The target is the [ribosomal protein bS18]-alanine N-acetyltransferase from Actinomycetota: MSRAIRPMVPRDLSQVCAIERDVYTHEWSLSLFEQELQRDTSIALVCEDGGRVVGYLVADMFVDVWHVMNVAVHYGYRRMHVASDLLGAYFDITERRAHRGHTLEVRASNQAAIDLYRSYGFVGTGIRPRYYEDNSEDALIMWKDWDGDTA

The starting design is an 87-residue minibinder: MSEKEELLKSFFFKLQMLPEMPTDEELVEAIEKQFKGKLSEKQFEVLAEIILKKMKEAKEAGKSPGEIPAPDEKEIKEIVKEVEKNR

The predicted pose of the binder on its target:
Amino acid sequence: MSRAIRPMVPRDLSQVCAIERDVYTHEWSLSLFEQELQRDTSIALVCEDGGRVVGYLVADMFVDVWHVMNVAVHYGYRRMHVASDLLGAYFDITERRAHRGHTLEVRASNQAAIDLYRSYGFVGTGIRPRYYEDNSEDALIMWKDWDGDTA
Amino acid sequence: MSEKEELLKSFFFKLQMLPEMPTDEELVEAIEKQFKGKLSEKQFEVLAEIILKKMKEAKEAGKSPGEIPAPDEKEIKEIVKEVEKNR
Repeated sequence: MSRAIRPMVPRDLSQVCAIERDVYTHEWSLSLFEQELQRDTSIALVCEDGGRVVGYLVADMFVDVWHVMNVAVHYGYRRMHVASDLLGAYFDITERRAHRGHTLEVRASNQAAIDLYRSYGFVGTGIRPRYYEDNSEDALIMWKDWDGDTA
Repeated sequence: MSEKEELLKSFFFKLQMLPEMPTDEELVEAIEKQFKGKLSEKQFEVLAEIILKKMKEAKEAGKSPGEIPAPDEKEIKEIVKEVEKNR
């Protein structure tokens, strides 16, 4: 077992930011990642392979809903189950807390990510127009486990 | 955009994603968590008042969270400017 999912720590942030720059055109600053690591409402995970960060996931609980903010995988590790391993660990953590579901945004053109999220039970529910500043691409809004009733 | 402006934009985006309108107590707690360490006590009070007023208006109009328009960049900047007057 050469790959492991573990909590993100401050020394991971240089590698996390490097992956973020390759995946997102409007990347989080180092300061924003540091703040997220300090929040009690946050989950921040890395996938490590041989001492290298090869992927990460950041999520935040807003009121009673988990918002998956960032999921990114190192270019050279695509199709090696890194994103699914990160999501699996994320769901293992979130099942231990009361919540009403999960939501995320994804580029409308990113069919591979959309298919992955669908395999975990996410469903497209709406669009945020021109959300991505680099090309004015819409974001697809996806939900898992929301039924609309109060707990 | 400044850090406070980005945090406020993100706050409204997450708010729109909720399945139902939060209570005033839930909103105040969410603001505290979103802006932890970024606002003075007075700035927090001003921001909370602005957000609670917007949410009260939406509730009186019968809107769900998804029907509340996100403030555009101009409005975001105006809110942060008003908050920062209260150092």

None of these binders has been made or assayed; all structures and binding effects are predictions.

The site centers on target strands that offer a hydrophobic patch (F62, V63, V65) alongside D60 and H67. Target E105, R128 and Y131 form one flank, and a helix carrying S31, L32 and Q35 forms another. The binder covers this surface mainly with its first helix, the following loop and its second helix. Each trial mutates the best design so far, called the parent, and is judged against it.

The first trial, F13K, replaces a first-helix phenylalanine lying against target H67, E105, R128 and Y131. Predicted binding is stronger, and K13 is kept. The lysine retains only the Y131 contact, so packing does not explain the gain; a flexible cation may suit the surroundings of acidic E105 better than a ring.

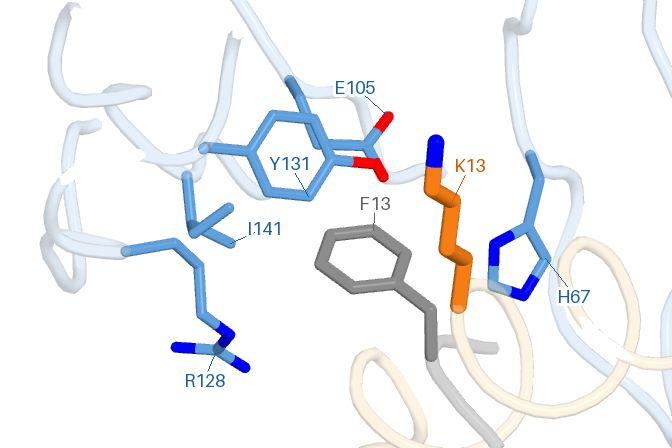
F13K, with the old side chain in gray, the new one in orange, and target H67, E105, R128 and Y131 in blue. The close-ups each come from a single predicted structure, whose polar contacts are dashed; the text counts only contacts that most of the models share.

L15M alters a leucine on the same helix that rests on target F62. The design ranks about the same, and the parent stands. Methionine also reaches F62, suggesting that either aliphatic side chain can cover this part of the ring.

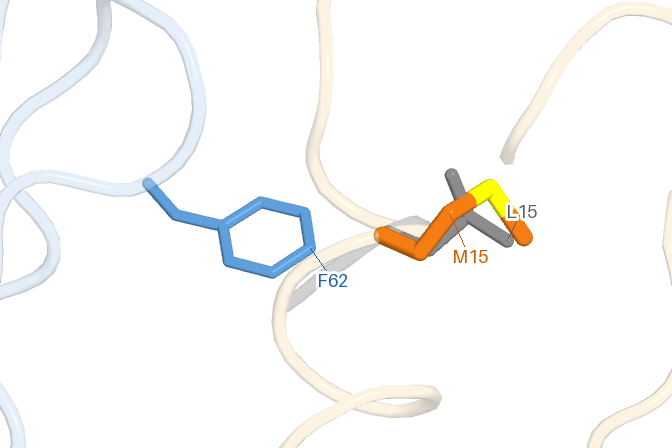
L15M beside target F62.

K14Y changes the neighboring lysine, which forms a salt bridge with target D60 and lies against F62 and H67. The mutation is expected to reduce affinity and is dropped. The binder adopts a different pose, with tyrosine on target F62, V63 and V65, perhaps because the ring cannot fit where the slender lysine did.

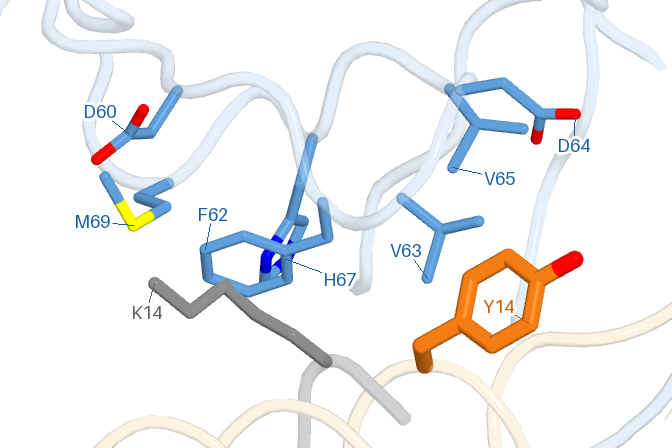
K14Y with target D60, F62, V63, V65 and H67.

At the end of the first helix, M17F replaces a methionine touching target H67, T103, E105 and I141. This variant ranks worse, so M17 stays. Phenylalanine exchanges T103 for Y131, and binder K9 loses a salt bridge to target E133. A flexible chain probably follows the strand surface more easily.

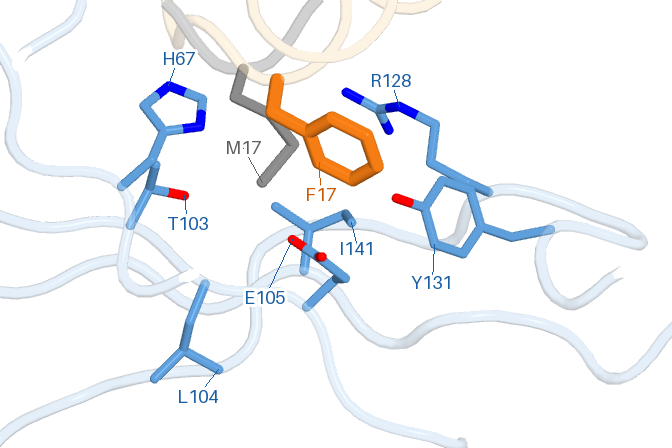
M17F among target H67, T103, E105, Y131 and I141.

L7T and F11L together change first-helix residues that contact target Q35 and F62, respectively. Predicted binding is essentially unchanged, and neither is adopted. T7 hydrogen-bonds to Q35, while L11 stays on F62. Binder Q34 gains contacts with target D60 and F62, which may offset the loss of the bridge from binder K9 to target E133.

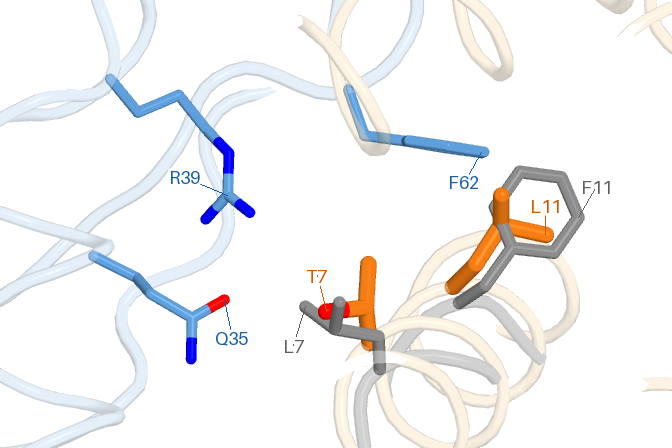
L7T and F11L with target Q35, R39 and F62.

The next trial pairs two loop mutations: E20D, at a glutamate salt-bridged to target R100, and G66F, at a glycine with no lasting target contact. The pair is computed to be favorable, and both enter the parent. D20 preserves the bridge, while F66 meets target G126, R128 and I141 and makes a backbone hydrogen bond to R128. Binder K38 also gains contact with target Q35. The added surface or the shorter acid could help, but this trial cannot separate them.

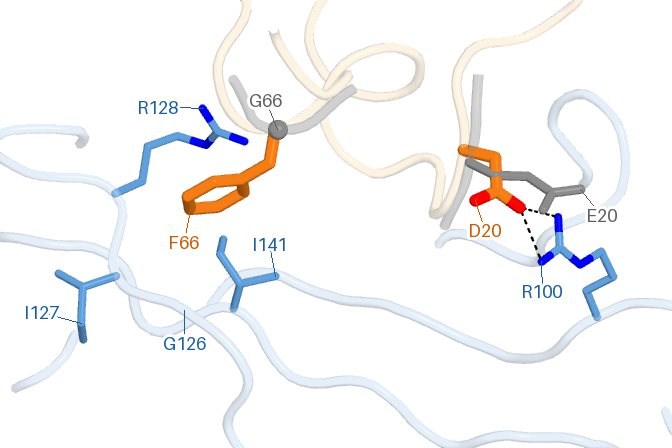
G66F and E20D with target R100, G126, R128 and I141.

K14R returns to the lysine that bridges to target D60 and, in this parent, touches F62, H67 and M69. The variant is predicted to bind more weakly and is set aside. Arginine keeps D60 and F62 but loses H67 and M69, and binder M17 also leaves H67. Since the charge is conserved, shape seems to matter here.

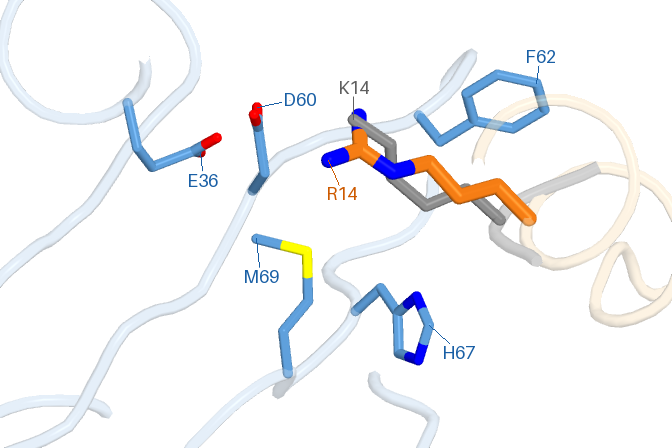
K14R with target D60, F62, H67 and M69.

L18V shortens a loop leucine spanning target F62, V63 and V65, while E26K reverses a second-helix charge beside V63. Together they rank worse, and both are discarded. K26 still touches V63, but V18 no longer reaches V65. Poorer coverage of the patch plausibly outweighs a new hydrogen bond from binder K13 to target Y131, although the charge reversal may contribute.

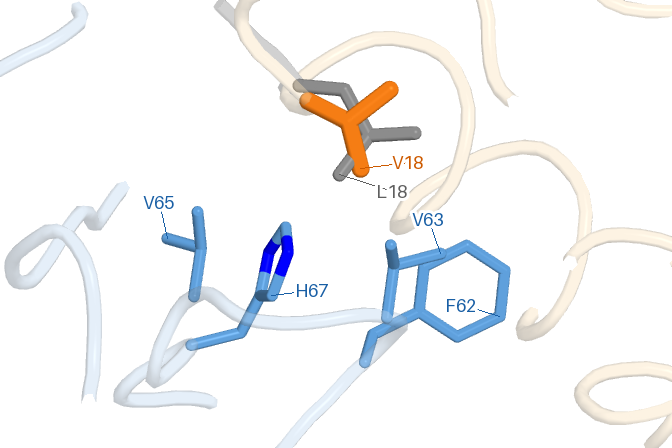
L18V against target F62, V63 and V65.

E3K and Q16F alter opposite ends of the first helix, where E3 hydrogen-bonds to target S31 and Q35, and Q16 lies along target R128. The combination is computed to be unfavorable and is not kept. K3 merely touches S31, and F16 retains only a backbone hydrogen bond to R128. Binder F66 also loses R128, though binder K13 gains a salt bridge to target E105. Losses at either end could be responsible.

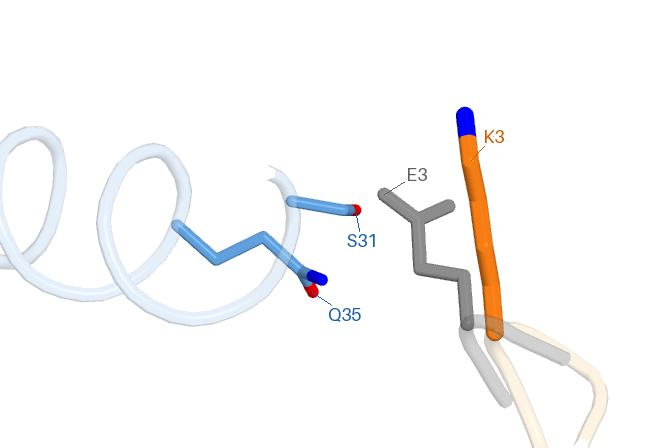
E3K near target S31 and Q35.

S10D changes a first-helix serine that grazes target M69, and the accompanying D20E lengthens the acid paired with target R100. The ranking hardly moves, leaving the parent in place. E20 keeps its bridge. D10 sits near the like charge of target E36, and binder K33 loses a backbone hydrogen bond to target R39, apparently at little net cost.

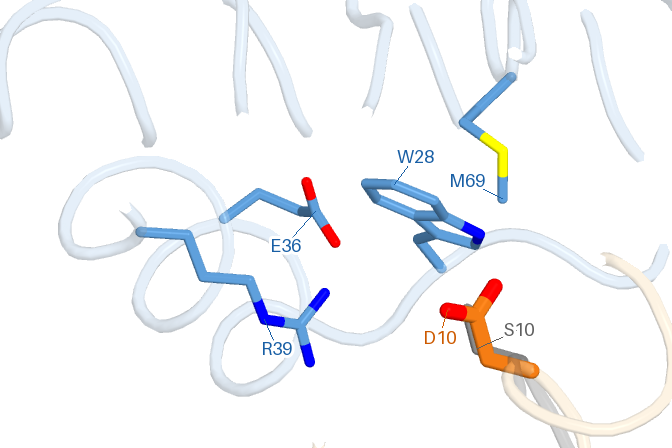
S10D with target W28, E36, R39 and M69.

K13F restores the original residue where lysine now only brushes target E105 and Y131. Predicted binding is weaker, and K13 remains. The ring makes fuller contact with both, which again suggests that polarity counts for more than packing at this position.

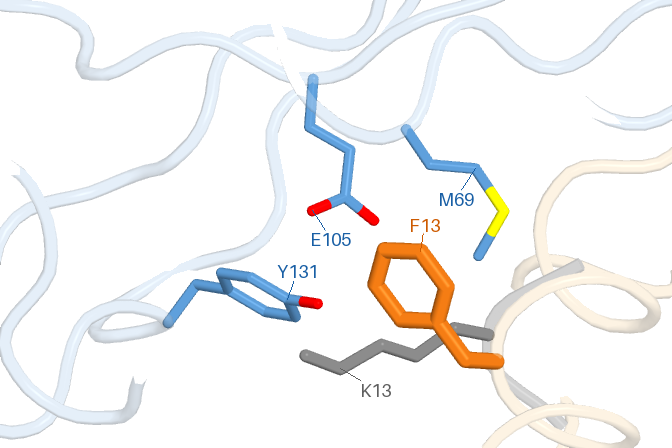
K13F with target M69, E105 and Y131.

E3L replaces the glutamate hydrogen-bonded to target S31 and Q35. This mutation is expected to enhance affinity and is carried forward. Leucine settles against target S31 and L32, and binder L7 joins it on L32. Binder Q34 adds hydrogen bonds to target Q35 and R39, while binder K9 loses its bridge to E133. Burying hydrophobic L32 probably repays the lost polar contacts.

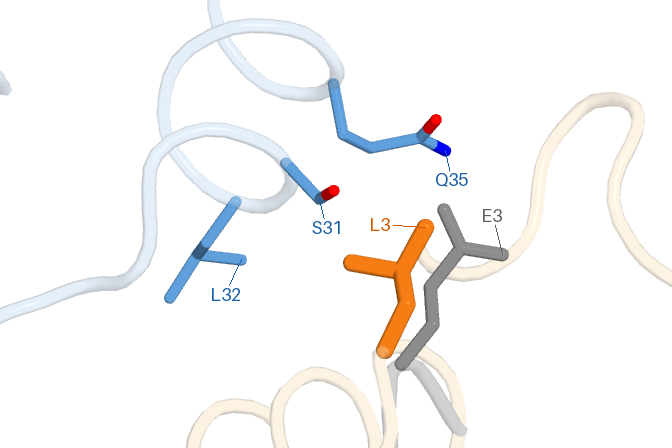
E3L beside target S31, L32 and Q35.

Q16W enlarges the glutamine that rests on target R128 and makes a backbone hydrogen bond to it. The design ranks worse, so Q16 is retained. Tryptophan keeps both interactions and adds target Y131, while binder Q34 loses its backbone bond to target Q35. These contacts offer no clear explanation.

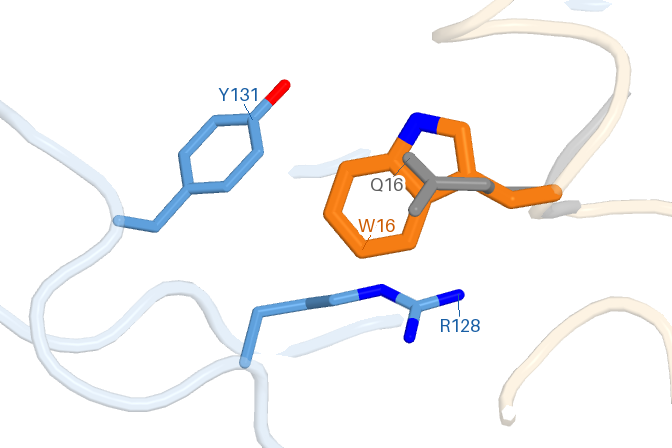
Q16W with target R128 and Y131.

K14Y is tried on the current parent, whose lysine still engages target D60, F62, H67 and M69. The variant is predicted to bind far more weakly and is rejected. As before, the pose changes and tyrosine lands on target F62, V63 and V65, supporting the inference that a ring fits poorly in the lysine's place.

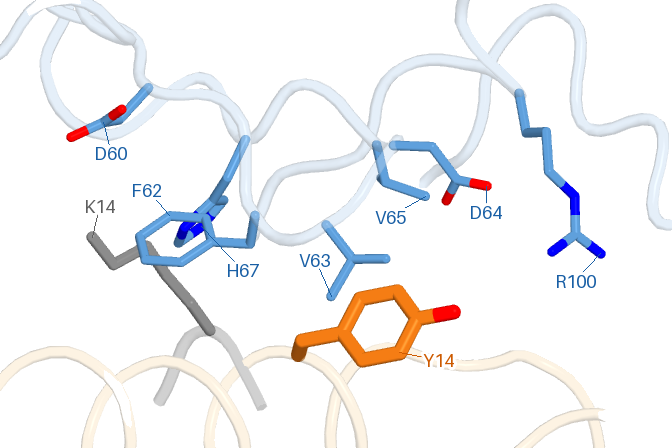
K14Y among target D60, F62, V63, V65 and H67.

K38Q and F66E change loop residues that contact target Q35 and R128, respectively. The computed effect is neutral, and neither is taken up. E66 has no stable partner, whereas binder Q38 hydrogen-bonds to target Q35, and binder K36 to the backbone of target Q38. Gains and losses may cancel, or all may be small.

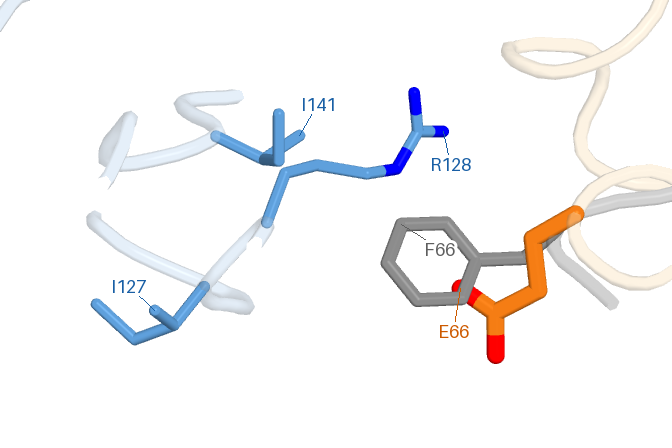
F66E near target I127, R128 and I141.

F11Y and K14M modify two residues on target F62, the lysine also supplying the bridge to D60. The pair ranks level with the parent, which is retained. Y11 stays on F62, M14 lies against target D60, F62, H67 and M69, and binder K13 gains a bridge to target E105. An unbranched chain thus seems able to serve at position 14 without a charge, although the other changes may compensate.

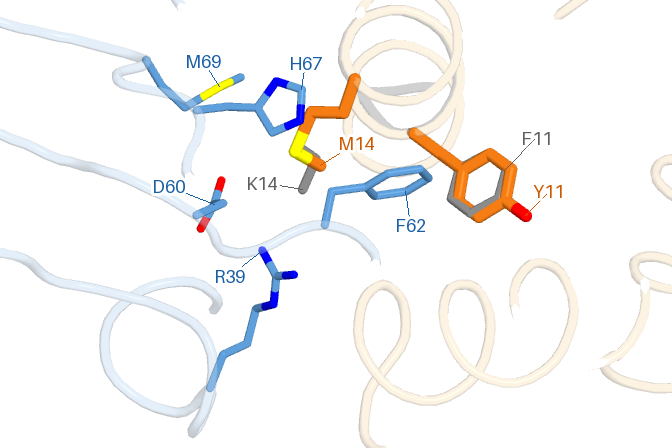
K14M and F11Y with target D60, F62, H67 and M69.

F66M replaces only the loop phenylalanine that leans on target R128 and forms a backbone hydrogen bond with it. Predicted affinity is about the same, and F66 stays. Methionine makes no persistent target contact, so the ring's interactions appear dispensable, and the source of the earlier gain from E20D with G66F remains unresolved.

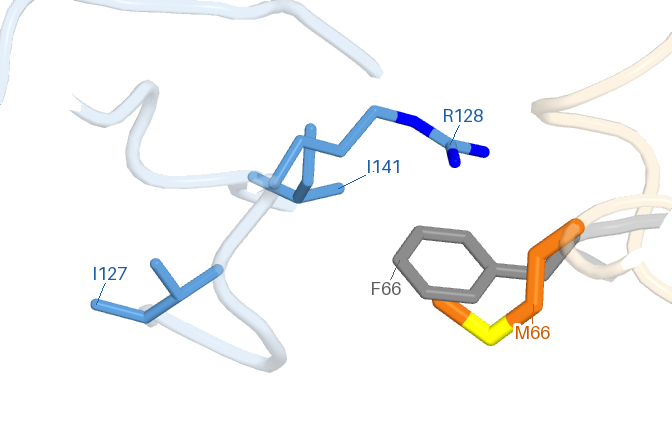
F66M near target I127, R128 and I141.

The best design carries E3L, F13K, E20D and G66F, ranks far better than the start, and has a confidently predicted interface: MSLKEELLKSFFKKLQMLPDMPTDEELVEAIEKQFKGKLSEKQFEVLAEIILKKMKEAKEAGKSPFEIPAPDEKEIKEIVKEVEKNR

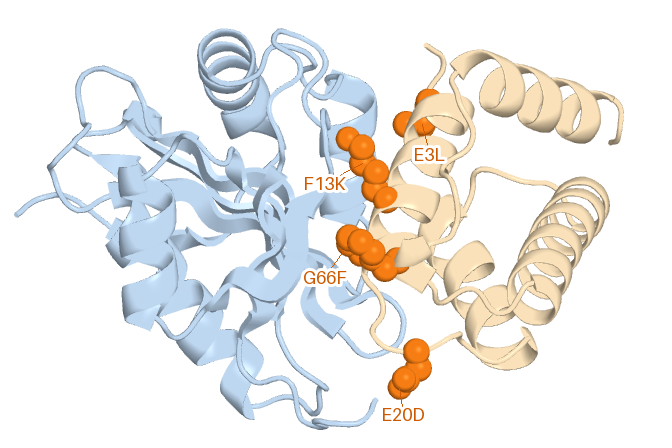
The final complex, with the target in pale blue, the binder in pale orange, and side chains that differ from the start as orange spheres.

For this target, the predictions favor hydrophobic coverage of F62, V63 and V65, supplied by binder F11, L15, L18 and P19, with some latitude at positions 11 and 15. Binder position 14 is best served by a slender chain reaching target H67 and M69, such as lysine paired with D60, and position 17 by methionine over target T103 and I141. On the flanks, they favor leucine at position 3 against target L32 and lysine over phenylalanine at 13. Either acid at position 20 can pair with target R100, while position 66 is permissive.

The predictions argue against aromatic residues at binder positions 13, 14, 16 and 17, against arginine at 14, and against combining a shorter residue at 18 with lysine at 26. Along the first helix, a side chain's shape and polarity appear to be better guides than how much of the target it touches.